The target, an FeS cluster biogenesis domain-containing protein from Fictibacillus: MNIKWSGKAREAVNEWLDKKDGVLKLKYDTEGCGCLVSGISALWLVPEPEENDVLAEGADPEIYYDKTTAVFFDENLLIDTNTSGSFVLKSESQILNSRMKLFSSAQ

The starting minibinder, 90 residues long: SKIKEEIEILTFYLYQAYREAIKMKESDDGSKIRKEEMEIFIDILEIASKDYEKIDFDKLPDFPKGTKLYRLQNIFINIAKRIKELAEQQ

Structure prediction before any mutation:
């Protein structure tokens, strides 16, 4: 899976990451709604990659994803910004999340 | 095995996709999509949920971008390809 940052998104995430430790992970949560098409994608800052995590191609800063949930994304993704302080996750075919949040895990 | 466990999870996702498509057919969410195209997709999903090797990708309908059915079909295609890849590793 290839993930790119837009120029503005890269600047925003690097500013947010400043003086923080960990790796970014793209997650997809279906548990809230119980349906595949309405799952919630989000970026998480986690201490380290987990067993099923794979490094996405092309992203700087680097992004990991869980290979078992990769099927809910597309081969080529773009992370852009909006004015609300949220990110926008896009594929070539659709906007996957227009208000994607960025979380930090508790240590 | 981890491969067998992953295939089992993905097979459950195939069944979920089939159930979601039936639910969309029973609602007005697919109002832009012809009934016969929805039935073709549902038939493909039913067959795939029983035997992922019997998926006819060439018969998949061309749903409009931005619809829930387009999104579901893309998820289905990704699931089917991943199961096939894992099955070749066993």
């Amino acid at each position: 899976m290839n993930i790119k940052w837009s120029g503005k998104a890269r600047e925003a995430v690097n500013e947010w990451l400043d003086k923080k430790d960990g790796v970014l992970k793209l997650k997809y949560d279906t548990e809230g709604c119980g349906c595949l098409v309405s799952g919630i994608s989000a970026l998480w800052l986690v201490p380290e990659p987990e067993e099923n995590d794979v490094l996405a191609e092309g992203a700087d800063p680097e992004i990991y994803y869980d290979k078992t949930t990769a099927v809910f994304f597309d081969e080529n993704l773009l992370i852009d910004t909006n004015t609300s302080g949220s990110f926008v996750l896009k594929s070539e075919s659709q906007i996957l999340n227009s208000r994607m949040k960025l979380f930090s895990s508790a240590q | 095995s981890k491969i067998k466990e992953e295939i089992e999870i993905l097979t459950f996702y195939l069944y979920q996709a089939y159930r979601e498509a039936i639910k969309m057919k029973e609602s007005d969410d697919g109002s832009k999509i012809r009934k016969e195209e929805m039935e073709i997709f549902i038939d493909i999903l039913e067959i795939a949920s029983k035997d992922y090797e019997k998926i006819d990708f060439d018969k998949l309908p061309d749903f409009p971008k931005g619809t829930k059915l387009y999104r579901l079909q893309n998820i289905f295609i990704n699931i089917a390809k991943r199961i096939k890849e894992l099955a070749e590793q066993q």

The site includes a target loop bearing C35, L36 and V37, a short helix from K67 to F72 followed by F73 and D74, and a patch around S93 and Q94. The binder meets it with helices 1 and 3. All structures and outcomes here are computed rather than measured. Each candidate is made from the parent, the best design so far, and residues belong to the binder unless assigned to the target.

## Candidate 1

Q16 in helix 1 rests on target L36. In helix 3, N74 grazes target D74 and S93, while N78 hydrogen-bonds to the backbone of target V71 and F73. What follows from Q16->Y, N74->T and N78->M?

Predicted affinity falls sharply. Y16 stays on target L36, T74 hydrogen-bonds to target Q94, and M78 lies against target V71, D74 and E75. Methionine cannot reproduce the amide's backbone hydrogen bonds, a plausible cause, although the three replacements are not separated.

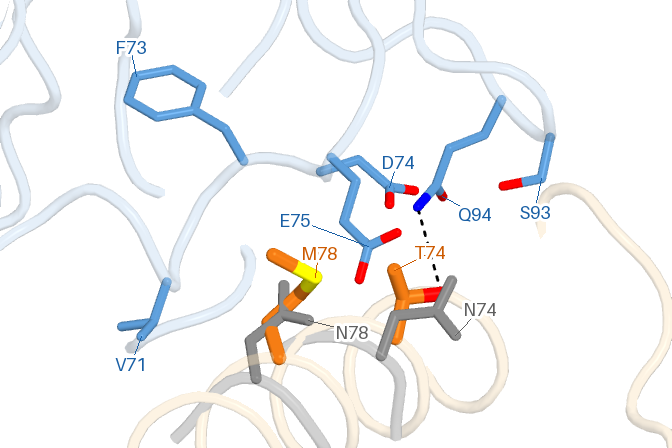
N78->M and N74->T near target V71, F73, D74 and Q94, with old side chains gray, new ones orange and target residues blue. Here and below, any dashes link polar atoms that lie close in one sampled model; a bond that most other predictions lack is treated as absent in the text.

## Candidate 2

E20 in helix 1 lies against target C35 and L36 and hydrogen-bonds to the latter's backbone. Loop residue G66 has no lasting contact, and K68 in helix 3 brushes target V37. How do E20->W, G66->L and K68->W fare?

They are predicted to impair binding severely, and no reliable bound arrangement emerges. Two bulky indoles may crowd the target loop, or the binder's own loop may need glycine's flexibility.

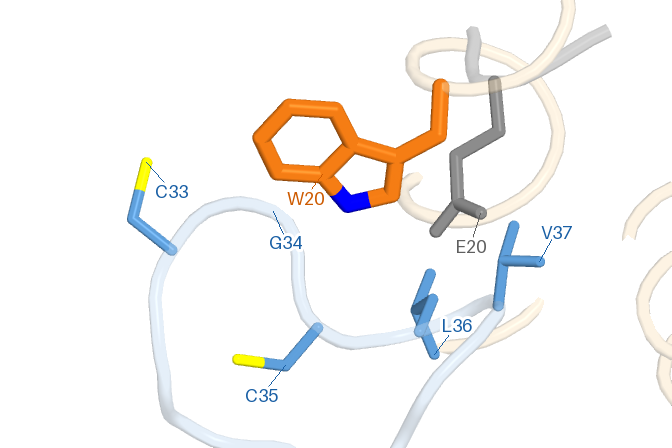
E20->W beside target C35, L36 and V37.

## Candidate 3

K2 in helix 1 forms a salt bridge with target E51, E20 holds target C35 and L36, and N74 sits at the edge of target D74. What happens with K2->L, E20->R and N74->R?

Predicted affinity is about level, so the parent stays. L2 loses the bridge, R20 only skims target V37, and R71 loses a hydrogen bond to target Y28. Meanwhile, target D74 gains a salt bridge from R74 and a hydrogen bond from N78. Gains and losses may cancel.

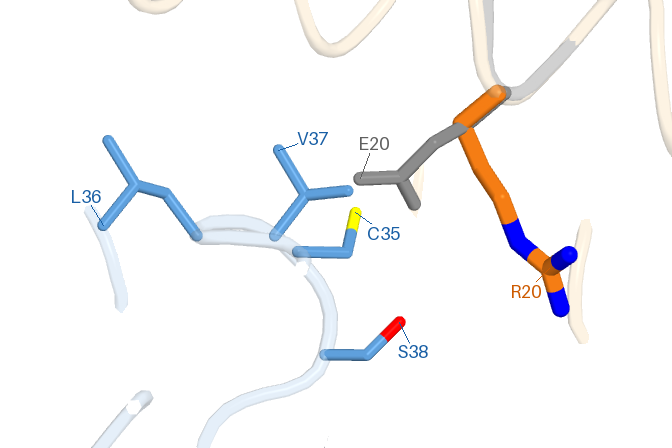
E20->R with target C35, L36, V37 and S38.

## Candidate 4

In helix 3, R71 hydrogen-bonds to target Y28 and the backbone of target F72, and leans on target V37 and L96. L72 also meets target V37, and N78 bonds to the target backbone. What do R71->W, L72->S and N78->W do?

A steep fall in predicted affinity results, and the binder cannot be placed with confidence. Tryptophan is unlikely to reproduce either set of hydrogen bonds, and serine offers little nonpolar surface, so any of the three could contribute.

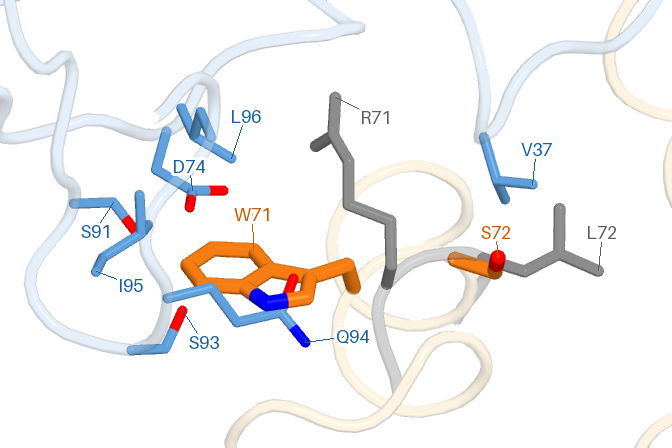
R71->W and L72->S, laid onto the parent's pose, near target V37, D74, Q94 and L96.

## Candidate 5

K65, in a loop, makes glancing contact with target S93. Does K65->M matter?

Predicted binding hardly changes, and the replacement is not kept. M65 settles against target S93, but a small polar serine probably offers methionine little hydrophobic surface to bury.

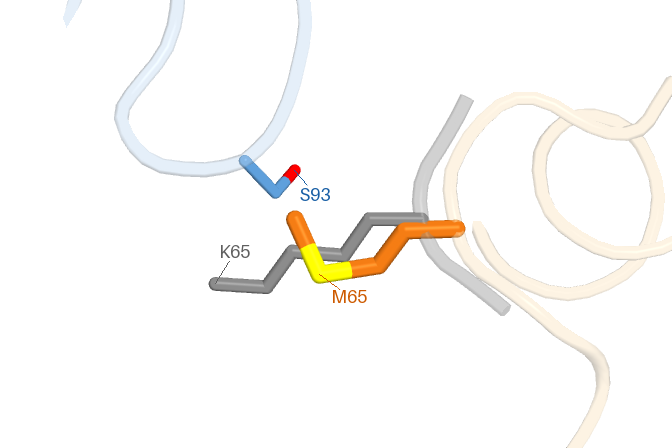
K65->M next to target S93.

## Candidate 6

I75 in helix 3 nestles among target L36, V37 and F72. What is the effect of I75->R?

This one replacement is predicted to impair binding greatly, leaving no dependable model of the complex. The likely reason is that a long, charged side chain suits neither the shape nor the chemistry of this hydrophobic cluster.

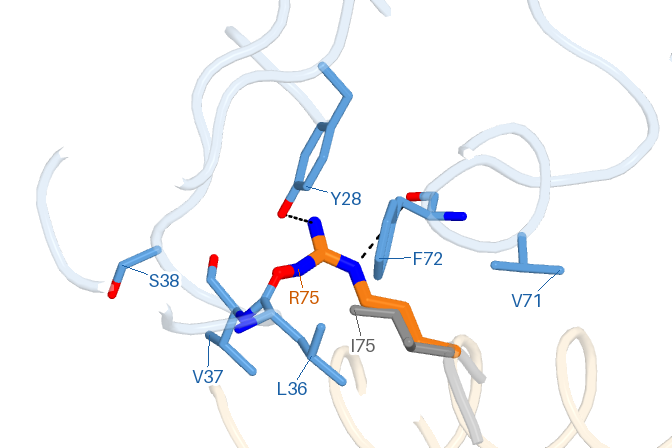
I75->R among target L36, V37, V71 and F72.

## Candidate 7

I3 in helix 1 has no stable partner on the target, L72 touches target V37, and N78 bonds to the backbone of target V71 and F73. Where do I3->K, L72->I and N78->R lead?

Predicted affinity drops far below the parent's. K3 remains unengaged and I72 keeps target V37. R78 forms a salt bridge with target E75 and retains the backbone bond to target F73, but not to target V71. M24 and I75 also lose target V37, and R71 loses target Y28. The longer arginine or the branched isoleucine may shift the fit at a cost that a new salt bridge cannot repay.

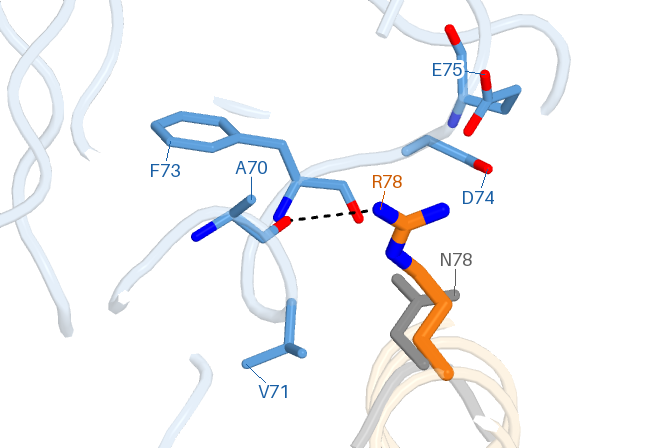
N78->R beside target V71, F73, D74 and E75.

## Candidate 8

E6 in helix 1 lightly touches target K67, K65 skims target S93, and R71 engages target Y28, V37, F72 and L96. How does the design respond to E6->A, K65->E and R71->A?

The predicted loss of affinity is large, and the binder's placement becomes uncertain. Removing the well-connected arginine is the leading suspect, since alanine has neither its reach nor its hydrogen-bond donors, but that replacement is not tested alone.

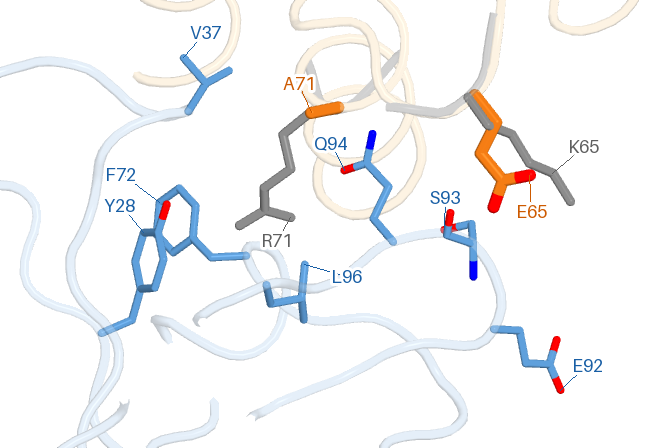
R71->A and K65->E, laid onto the parent's pose, with target Y28, V37, F72, S93 and L96.

## Candidate 9

Along helix 1, K2 pairs with target E51, A17 just reaches target L36, and E20 holds target C35 and L36. What comes of K2->Y, A17->Y and E20->W?

Together they are predicted to impair binding heavily, with no trustworthy pose. Large rings a helical turn apart may overfill the space beside the target loop. Candidate 2 also contains W20, though likewise alongside other replacements.

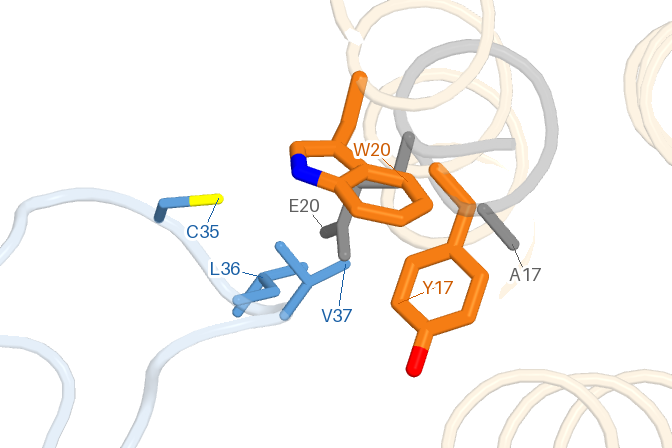
E20->W and A17->Y facing target C35, L36 and V37.

## Candidate 10

E6 has only marginal contact with target K67. What does E6->Y do on its own?

Predicted affinity falls steeply, and the complex is no longer modelled reliably. So faint a contact does not explain so large an effect, although a negative charge near the target lysine may matter more than it appears to.

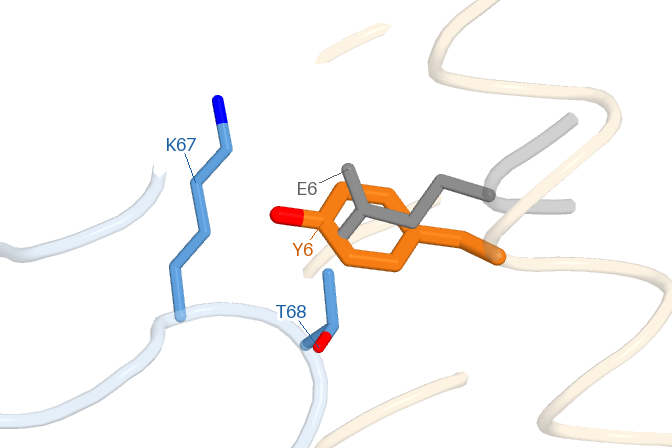
E6->Y, laid onto the parent's pose, near target K67 and T68.

## Candidate 11

Q16 rests on target L36, A17 grazes it, and G66 has no regular partner. What is expected of Q16->F, A17->I and G66->T?

The combination is predicted to impair binding. None of the new side chains makes steady contact, and E20 loses its hold on target C35 and L36, although Y13 now reaches that leucine. Added bulk at 16 and 17 may displace the target loop instead of packing against it.

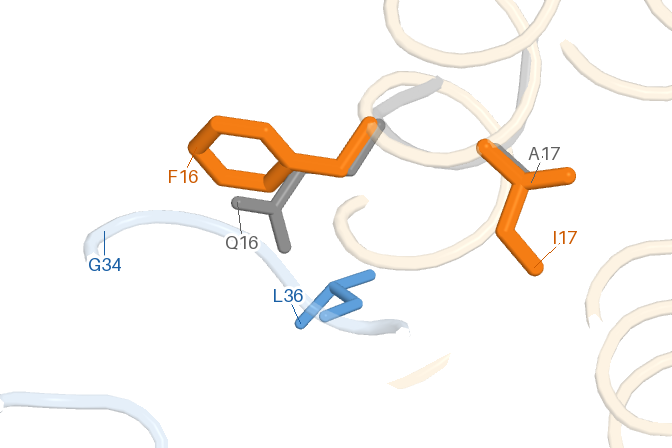
Q16->F and A17->I near target G34 and L36.

## Candidate 12

L10 in helix 1 sits against target V71. How does L10->Y compare?

Predicted affinity rises, and this candidate becomes the parent. Y10 keeps target V71, adds packing with target T68 and hydrogen-bonds to the backbone of target K67. Y13 gains a bond to the backbone of target T68, while Y70 eases off target S93. Tyrosine probably suits this spot because its ring preserves the nonpolar contact while its hydroxyl reaches a backbone partner.

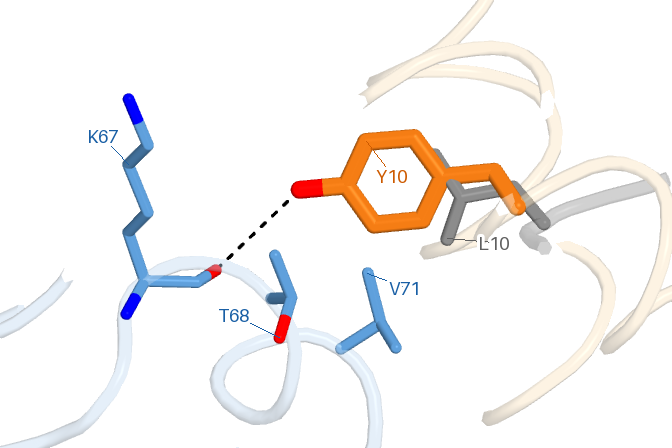
L10->Y with target K67, T68 and V71.

## Candidate 13

In helix 1, I9 lies on target T68 and K25 has no steady contact. In helix 3, N74 brushes target Q94. What results from I9->L, K25->A and N74->R?

There is no appreciable change in predicted affinity, and the parent is retained. L9 keeps target T68, A25 stays unengaged, and R74 forms a salt bridge with target D74. Y70 regains target S93, but Y13 loses its backbone bond to target T68, which may offset the gains.

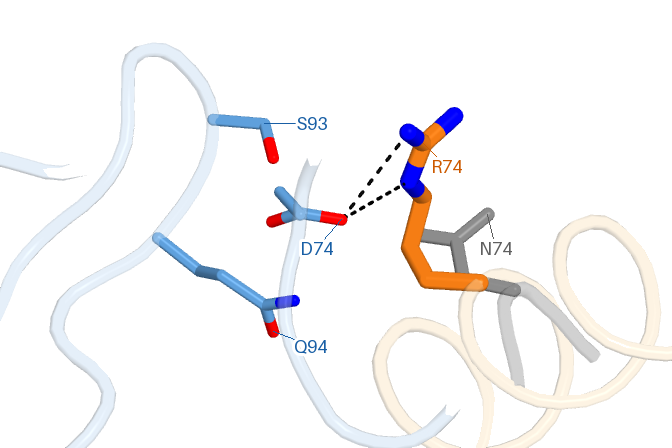
N74->R near target D74, S93 and Q94.

## Candidate 14

A17 makes only slight contact with target L36. What if its methyl group is removed by A17->G?

Predicted affinity falls. G17 still grazes target L36, so the contacts offer no explanation. Glycine may make helix 1 less stable. Since the candidates with tyrosine or isoleucine here also lose ground, a small, helix-favoring residue seems a reasonable fit.

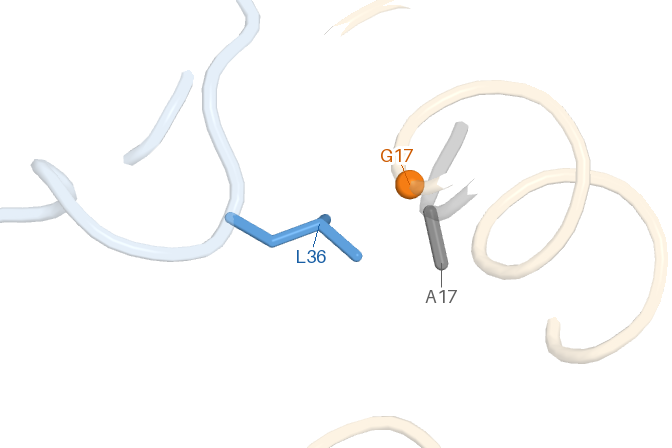
A17->G beside target L36.

## Candidate 15

A21 in helix 1 has no lasting contact, while K68 and N74 in helix 3 skim target V37 and Q94, respectively. What do A21->G, K68->P and N74->R bring?

They are predicted to improve binding, and all three pass into the new parent. R74 forms a salt bridge with target D74, G21 stays unengaged, and P68 still skims target V37. The bridge cannot simply take the credit, because it also appears in candidates 3 and 13 without a net gain. Proline may steady the start of helix 3, or the arginine's earlier companions may have masked its benefit.

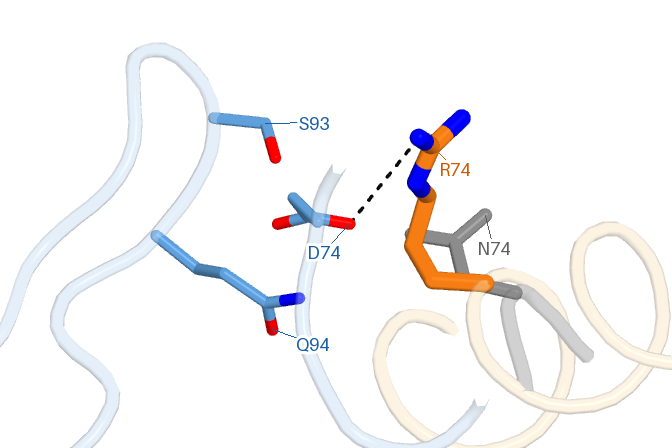
N74->R with target D74, S93 and Q94.

## Candidate 16

Y70 in helix 3 lightly touches target S93 and Q94. What is the consequence of Y70->T?

Predicted affinity falls a long way, so the parent stands. T70 has no steady contact, R71 loses its backbone bond to target F72, R74 its bridge to target D74, and E6 its packing with target K67. New contacts join Y13 to target L36, E20 to target V37 and the L69 backbone to target Q94. Such scattered changes suggest that the tyrosine helps set the binder's orientation.

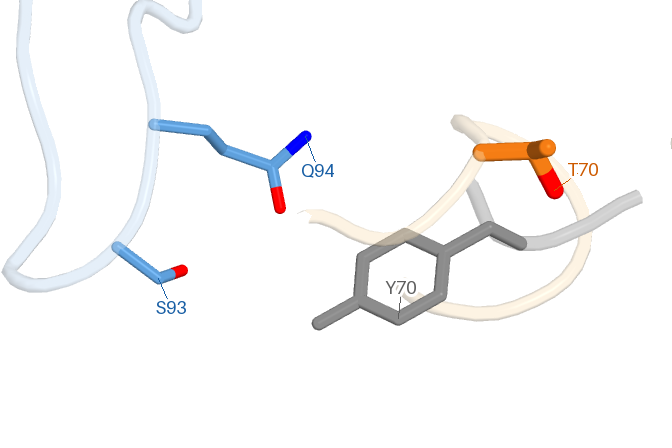
Y70->T near target S93 and Q94.

## What this target wants

The best design overall is candidate 15, which carries L10->Y, A21->G, K68->P and N74->R and is predicted to bind better than the start.

Its sequence: SKIKEEIEIYTFYLYQAYREGIKMKESDDGSKIRKEEMEIFIDILEIASKDYEKIDFDKLPDFPKGTPLYRLQRIFINIAKRIKELAEQQ

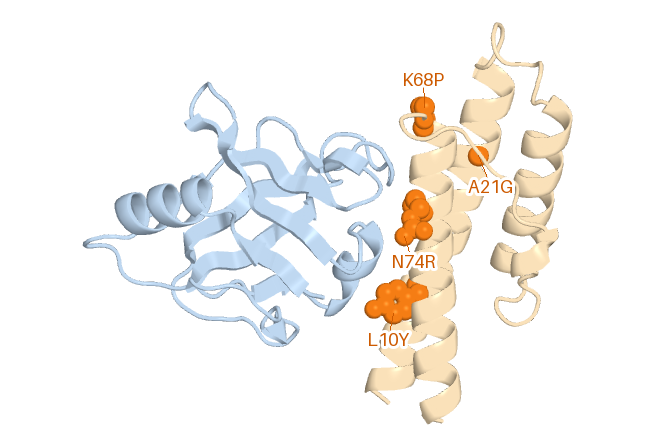
The whole final complex, with the target pale blue, the binder pale orange and side chains that differ from the start as orange spheres.

The predictions favor a hydrophobic center surrounded by hydrogen bonds to the target backbone. Nonpolar I75 sits among target L36, V37 and F72, while M24 and L72 cover target V37, and Y13, I79 and R82 cover target V71. Tyrosine at 10, combining packing with a backbone bond, is the only gain traced to a single replacement. Arginine at 71 and asparagine at 78 appear worth keeping for their hydrogen bonds, although that evidence comes from combined replacements.

Around the rim, the favored design pairs E6 with target K67, R74 with target D74 and K2 with target E51, and uses E20 to bond to the target loop's backbone. An added salt bridge does not by itself ensure higher predicted affinity.

The predictions argue against arginine at 75, glycine at 17 and, less directly, bulky rings at 16, 17 and 20 or longer side chains at 78. They also favor retaining E6 and Y70, where a light contact with the target conceals a large predicted cost for the single replacement tried at each.